Client: My target is a PilZ domain-containing protein from Exiguobacterium: MRYRRQETFRYILPNPRFIPYRLIWEDKELHDGEAQLLNISAHGLKMRCDYLFPLSEGLKVQVKLDLVPLIQPLDLTGHVRHRGQMGSLYDYGIRLESDSDETQQLVTMIKAYARENQ

My starting binder is a nanobody, numbered sequentially along its chain: QVQLVESGGGLVQAGASLRLSCAASGSTDNIQTIYMGWYRQAPGKQRELVAAIGTASGKINYADSVKGRFTISRDRAKNMVYLQMNSLKPEDTAVYYCNFVNIFDISIEESWGQGTQVTVSS

Backbone model:
Amino acid sequence: MRYRRQETFRYILPNPRFIPYRLIWEDKELHDGEAQLLNISAHGLKMRCDYLFPLSEGLKVQVKLDLVPLIQPLDLTGHVRHRGQMGSLYDYGIRLESDSDETQQLVTMIKAYARENQ
Amino acid sequence: QVQLVESGGGLVQAGASLRLSCAASGSTDNIQTIYMGWYRQAPGKQRELVAAIGTASGKINYADSVKGRFTISRDRAKNMVYLQMNSLKPEDTAVYYCNFVNIFDISIEESWGQGTQVTVSS
């Protein structure tokens, strides 16, 4: 089991993993793509992609996490809290808006994935 | 500012077809359209999504009530969106509105048309 210390435990993925994402604004799906998942915790994630997101407090980012074959995929929604530029790519820090059940499912998935990829 | 004008509505009998068009005009400098949609509002009902296309991804979404009967399409060069409506039913009667979501610089800007009436008689 690998966690980052501090108030949110963050798992840094050892191998590249790409996840689908969607951009939603006022219930309108504006864009979808795939991003490299860089790290993840119970309440947030960081991902890298080639698309410059528009700036809006109302912009939602939905991701689909299918990290462990025996665990059902999770559809999670969050908001951009930080953007960094990495050459022609962008890193996005996402704060997840998950209820307690979704958070527990996410923690279970992170722990299982970490065990399989020691 | 982008201004939207719908056309192609009218009165038809059940089973007929109509094609709606939406033209964007006005200043388009530094504007990227990222979403084009058709919505409708029947008397006494809430406005609802009919069909939409995300122009960055090209992904299309339809309301369940129109799947297989309606087709959304776009002309990128003319900055136009269309709605082909086949096998029309009386419950399709509504005012149909065109909706664009644009990025100006990095800010989101939304535009709506004035609407075009579609009436389907039994």
């Amino acid at each position: 089991m690998r966690y980052r210390r501090q108030e949110t435990f963050r798992y840094i993925l050892p191998n590249p993993r790409f996840i689908p994402y969607r951009l939603i604004w006022e219930d309108k799906e504006l864009h979808d793509g795939e991003a490299q998942l860089l790290n993840i915790s119970a309440h947030g994630l960081k991902m890298r992609c080639d698309y410059l997101f528009p700036l809006s407090e109302g912009l939602k980012v939905q991701v689909k996490l299918d990290l462990v074959p025996l665990i059902q995929p999770l559809d999670l929604t969050g908001h951009v809290r930080h953007r960094g530029q990495m050459g022609s790519l962008y890193d996005y820090g996402i704060r997840l808006e998950s209820d307690s059940d979704e958070t527990q499912q996410l923690v279970t998935m992170i722990k299982a994935y970490a065990r399989e990829n020691q | 500012q982008v201004q939207l004008v719908e056309s192609g509505g009218g009165l038809v009998q059940a089973g007929a077809s109509l094609r709606l068009s939406c033209a964007a005009s006005g200043s388009t400098d530094n504007i990227q359209t990222i979403y084009m949609g058709w919505y409708r509002q029947a008397p006494g009902k809430q406005r609802e999504l009919v069909a939409a296309i995300g122009t960055a991804s090209g992904k299309i979404n339809y309301a369940d009530s129109v799947k297989g009967r309606f087709t959304i399409s776009r002309d990128r060069a003319k900055n136009m969106v269309y709605l082909q409506m086949n096998s029309l039913k009386p419950e399709d009667t509504a005012v149909y509105y065109c909706n664009f979501v644009n990025i100006f610089d990095i800010s989101i800007e939304e535009s709506w048309g004035q609407g075009t009436q579609v009436t389907v008689s039994s």

Where does it sit?

Consultant: On strands and loops around target residues Trp25 to Asp32 and Pro54 to Ser56. The binder's CDR1 rests on target Lys28 and Leu30, its CDR2 faces Glu29, His31 and Asp32, and its CDR3 covers a hydrophobic patch of Trp25, Pro54 and Leu55. All structures and outcomes here are computed predictions, plausible but not verified by measurement.

Client: Would ordering I108L give me a better binder than I have now?

Consultant: No, a far worse one is predicted. Binder Ile108, in CDR3, nestles against target Trp25, Pro54 and Ser56, and with leucine the nanobody has no reliable placement. Leucine is similarly hydrophobic but branches farther from the backbone, so shape probably matters here. The starting design remains the current lead.

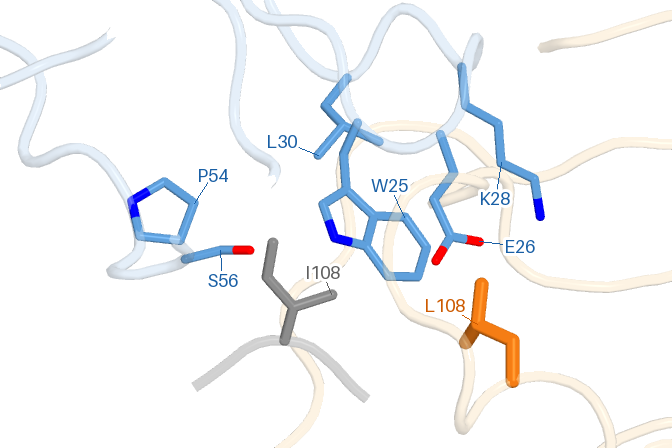
I108L overlaid on the earlier pose near target Trp25, Pro54 and Ser56, with the old side chain gray, the new one orange and target residues blue. Only one of the repeated predictions is pictured each time, with dashes for its possible hydrogen bonds; the text follows the consensus of the predictions, so the two can differ.

Client: How does a variant with I34L, G54R, I106S and E110D compare with the current lead?

Consultant: It is predicted to bind much more weakly. In the lead, binder Ile34 touches target Leu30, Ile106 lies along target Leu55, and Glu110 forms a salt bridge with target Lys28, while Gly54 makes little contact. The variant has no dependable pose, and no single change can be blamed.

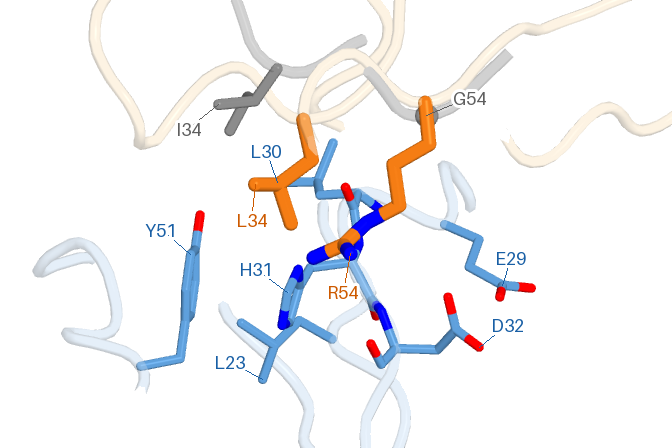
G54R and I34L overlaid on the earlier pose, beside target Glu29, Leu30, His31 and Asp32.

Client: Is the G54K variant a stronger binder than the current lead?

Consultant: Yes, it is predicted to be stronger. Binder Gly54, in CDR2, only grazes target Glu29 and Leu30. Lysine stretches along those residues and His31, forming salt bridges with target Glu29 and Asp32. Binder Lys59 also gains a bridge to Asp32, although binder Ala56 eases off His31 and Ser57 loses its hydrogen bond to Asp32. A long, positive side chain apparently suits this acidic patch. G54K is carried forward.

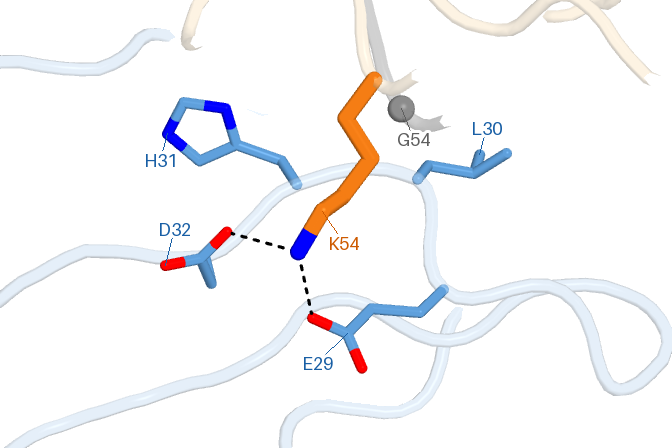
G54K with target Glu29, Leu30, His31 and Asp32.

Client: Does I106D impair binding?

Consultant: No, predicted binding stays about the same. Binder Ile106, in CDR3, rests on target Leu55, with a hydrogen bond between their backbones. Aspartate still touches Leu55, bonds to its backbone and adds a salt bridge to target Arg83, while binder Ile108 reaches target Leu59. The cost of drawing water away from the charges may offset the gain. The lead keeps isoleucine.

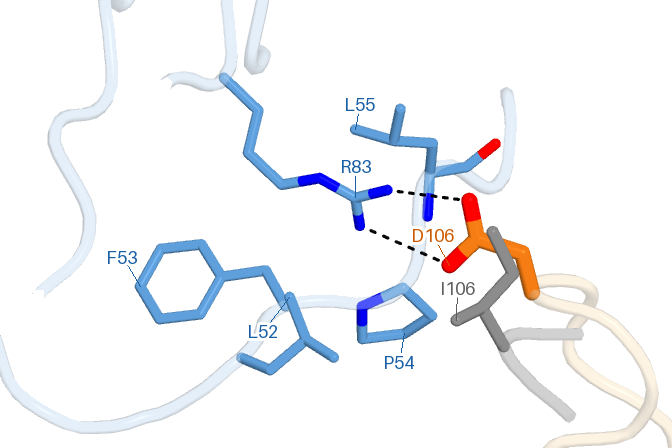
I106D with target Leu52, Leu55 and Arg83.

Client: Do Y35P, A56T, V101L and I108L together do anything to binding?

Consultant: Yes, they are expected to weaken it greatly, and no convincing complex emerges. Binder Tyr35 normally covers target Lys28 and Leu30, and binder Val101 meets Trp25 and Leu30. Proline removes an aromatic ring and may distort the strand, but I108L is damaging even alone, so the other changes are hard to judge.

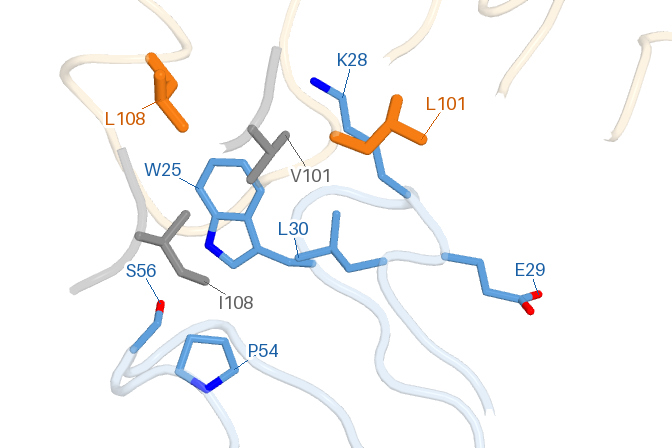
V101L and I108L overlaid on the earlier pose, near target Trp25, Leu30 and Pro54.

Client: Would ordering Y35W give me a better binder?

Consultant: No, an equivalent one is predicted. Like the tyrosine in CDR1, tryptophan lies against target Lys28 and Leu30. It adds a hydrogen bond to the backbone of target Glu29, and binder Val101 now touches Lys28, without clear benefit. Either ring seems to cover this surface adequately, and Tyr35 stays.

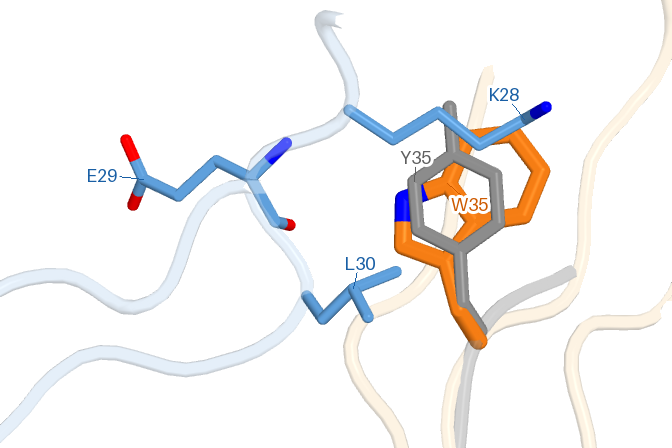
Y35W with target Lys28, Glu29 and Leu30.

Client: Describe how the variant with Y35G, K54N, S57T and I106F binds compared with the current lead.

Consultant: Far more weakly, by prediction, and its position on the target is uncertain. Glycine removes the binder's ring over target Lys28 and Leu30, and asparagine removes the charge paired with target Glu29 and Asp32. Both are plausible causes, though neither is isolated.

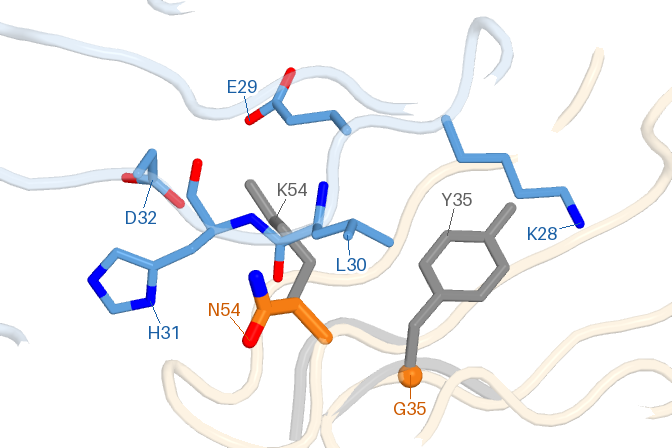
K54N and Y35G overlaid on the earlier pose, along target Lys28 to Asp32.

Client: Is the K59F variant a stronger binder?

Consultant: No, it is modelled as weaker. Binder Lys59, in CDR2, forms a salt bridge with target Asp32, whereas phenylalanine finds no lasting contact. Binder Lys54 also slips off target His31. An uncharged ring presumably has little to offer this acidic edge, so the lead keeps lysine.

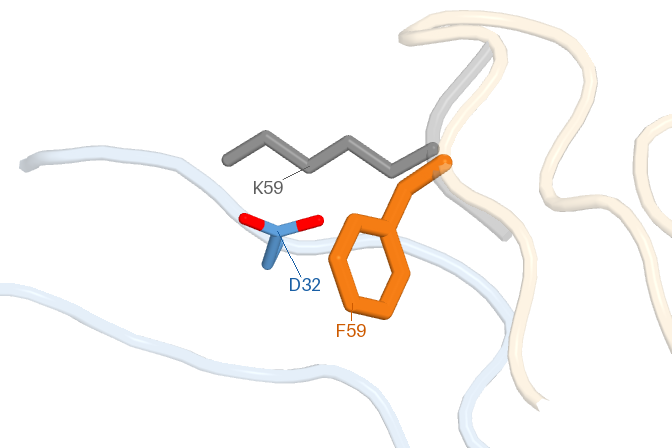
K59F with target Asp32.

Client: Does I103M impair binding?

Consultant: No, it improves predicted binding. At this CDR3 position, isoleucine and methionine both rest on target Pro54, so the contacts don't explain the gain. The flexible, unbranched chain may simply fit more comfortably. I103M joins G54K in the lead.

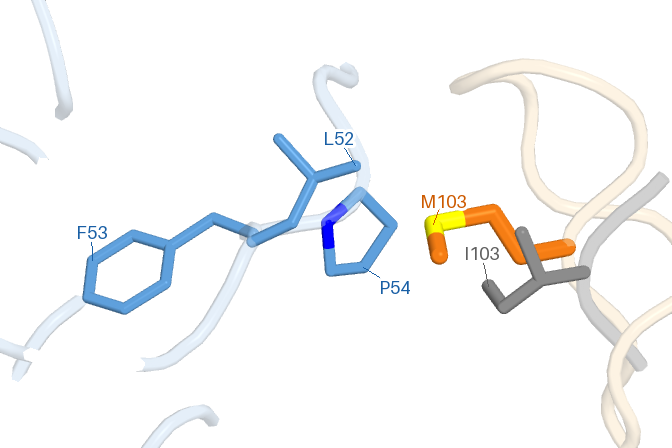
I103M with target Leu52, Phe53 and Pro54.

Client: Does combining Q32R, V101I, I106D and S107K do anything to binding?

Consultant: Yes, it is predicted to strengthen it. In CDR1, binder Gln32 has no stable partner, but arginine hydrogen-bonds to target Tyr51 and the backbone of Leu52. Binder Ile101 touches target Lys28 and Leu30, where valine touches Trp25 and Leu30. Binder Asp106 keeps the backbone bond to target Leu55 and trades hydrophobic contact for a salt bridge with Arg83, while binder Lys107 merely brushes the surface.

Elsewhere, binder Met103 spreads onto target Leu52 and Phe53, and the framework's Tyr39 meets target Lys28. I106D alone is neutral in an earlier lead, and the credit here belongs to the group. All four changes are carried forward.

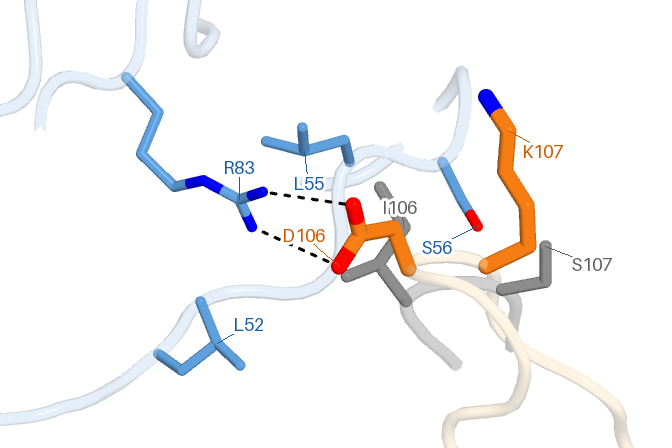
I106D and S107K with target Leu52, Leu55, Ser56 and Arg83.

Client: Would ordering A56I give me a better binder than that?

Consultant: No, a worse one is expected. Binder Ala56, in CDR2, now sits against target Tyr51. Isoleucine also reaches target His31, but binder Arg32 loses its hydrogen bonds to Tyr51 and Leu52, and binder Met103 loses touch with Leu52. The extra bulk seems to disturb its neighbours, so alanine stays.

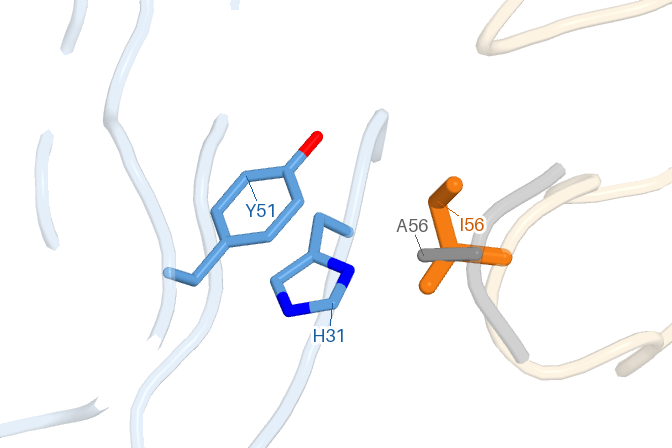
A56I with target His31 and Tyr51.

Client: How does the variant with R32Y, Y35I, I101L and I108V bind compared with the current lead?

Consultant: Much more weakly, in the prediction. Binder Tyr32 only skims target Tyr51, without arginine's hydrogen bonds. Binder positions 35, 39 and 101 all lose contact with target Lys28, with Leu101 moving to target Trp25, and binder Lys54 lifts off target Leu30 and His31. Valine preserves the contacts at 108, suggesting that the trouble lies elsewhere, though the changes can't be separated.

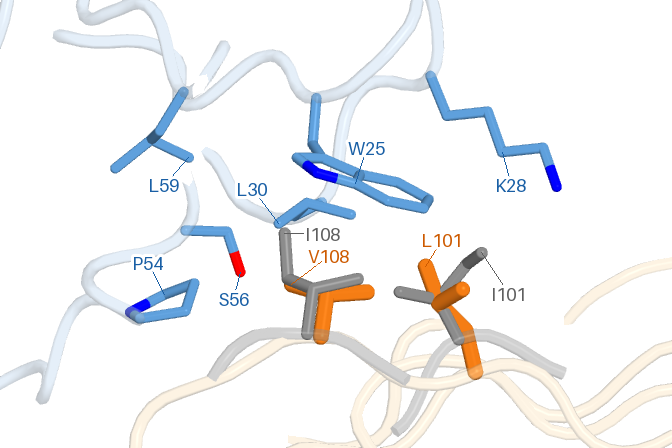
I108V and I101L with target Trp25, Lys28, Leu30 and Pro54.

Client: Is a variant with R32M, I101E, M103A and I108M any stronger?

Consultant: No, it is predicted to be far weaker, with no trustworthy pose. Methionine can't reproduce binder Arg32's hydrogen bonds, Glu101 would put a charge against target Leu30, and Ala103 is probably too short to span target Leu52 to Pro54. Position 108 also loses its branched shape. Any of these could contribute.

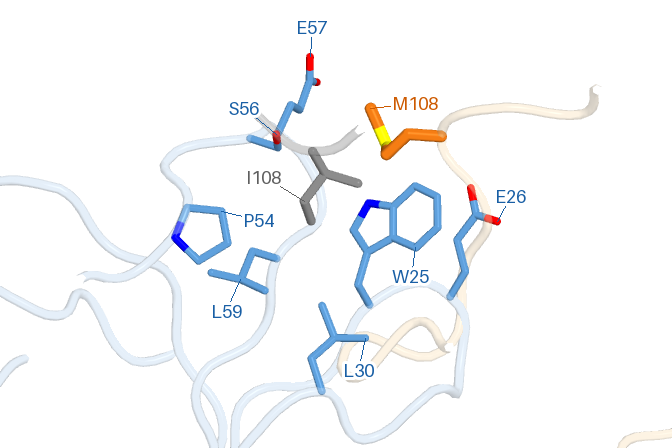
I108M overlaid on the earlier pose, near target Trp25, Pro54 and Ser56.

Client: Do I34L, Y35R, D106G and I108W impair binding?

Consultant: Yes, predicted binding is severely impaired, and the nanobody shifts on the target. Binder Leu34 loses target Leu30, Gly106 loses target Leu55 and Arg83, and Arg35 only grazes target Asp50. Binder Trp108 lands on target Phe18, away from the Trp25 patch. Together these side chains appear incompatible with the lead's fit.

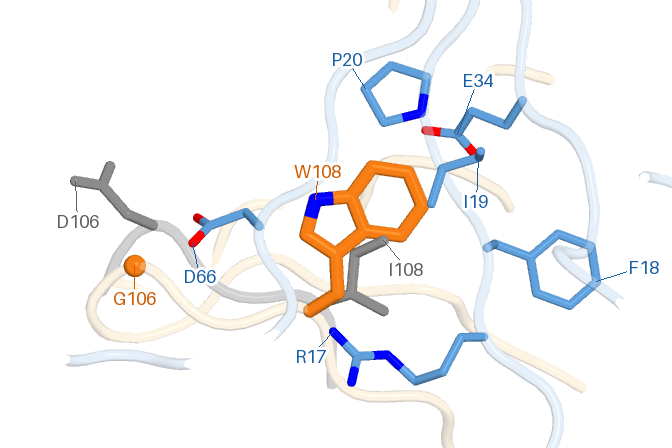
I108W and D106G, with the old binder overlaid on the new pose, near target Arg17, Phe18 and Ile19.

Client: Does the set R32M, K54E, K59E and D106E affect binding at all?

Consultant: Yes, it sharply weakens modelled binding. Binder Glu54 and Glu59 face target Glu29 and Asp32, so like charges replace salt bridges, and repulsion probably outweighs Glu54's new hydrogen bonds. Binder Met32 also has no steady partner, and Met103 withdraws from target Leu52 and Phe53. Binder Glu106 keeps the links to target Leu55 and Arg83, making it a less likely cause.

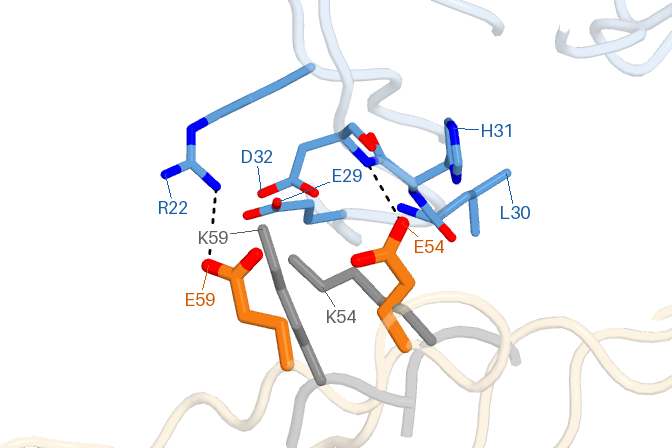
K54E and K59E with target Glu29, His31 and Asp32.

Client: Would ordering R32L, Y35A, K107Y and I108V together give me a better binder?

Consultant: No, the prediction is a far worse binder that can't be placed with confidence. Leucine lacks binder Arg32's polar reach toward target Tyr51 and Leu52, and alanine removes the ring covering target Lys28 and Leu30. Those losses may explain it, but effects from 107 and 108 can't be excluded.

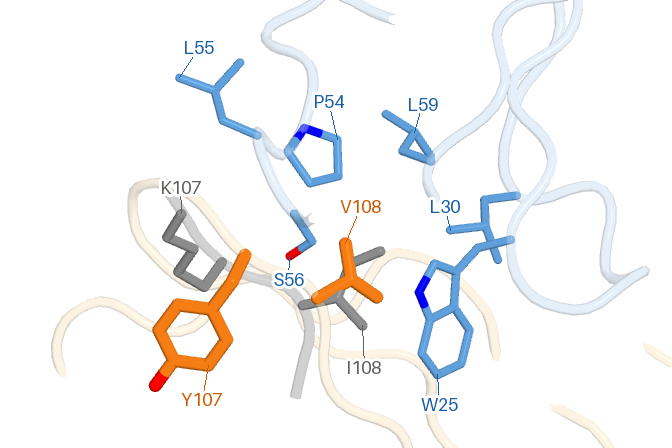
I108V and K107Y overlaid on the earlier pose, near target Trp25, Pro54, Leu55 and Ser56.

Client: Which design comes out best overall?

Consultant: The one carrying Q32R, G54K, V101I, I103M, I106D and S107K. It has a confidently modelled interface and is predicted to bind far better than the start: QVQLVESGGGLVQAGASLRLSCAASGSTDNIRTIYMGWYRQAPGKQRELVAAIKTASGKINYADSVKGRFTISRDRAKNMVYLQMNSLKPEDTAVYYCNFINMFDDKIEESWGQGTQVTVSS

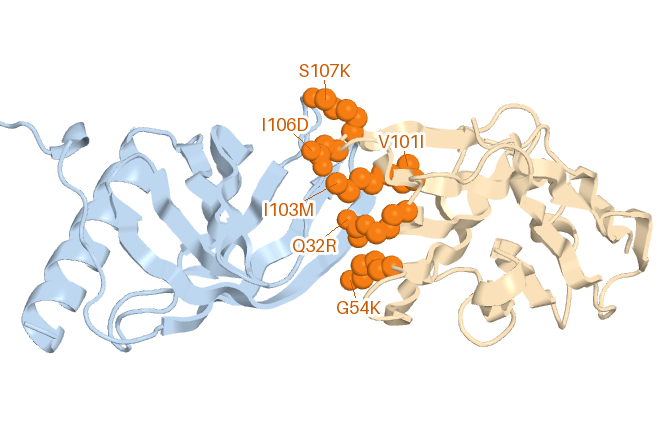
The whole final complex, with the target pale blue, the binder pale orange and side chains that differ from the start as orange spheres.

Client: So what does this target want from a binder?

Consultant: The predictions favor lysines at binder positions 54 and 59, facing target Glu29 and Asp32. They favor well-fitted hydrophobic side chains in CDR3, with methionine at 103 over target Leu52 to Pro54 and isoleucine at 108 against target Trp25 and Pro54. Tyrosine or tryptophan serves at 35, over target Lys28 and Leu30, and a small alanine suits 56. Single changes support those choices.

Binder Arg32 toward target Tyr51, Ile101 on target Leu30 and Asp106 toward target Arg83 are favored only as a group, together with Lys107. Position 106 accepts either isoleucine or aspartate, both bonding to the backbone of target Leu55.

The predictions argue against leucine at 108, phenylalanine at 59 and extra bulk at 56. Less directly, the combined variants warn against acidic residues opposite the target's acidic patch, and against giving up the ring at 35 or the arginine at 32.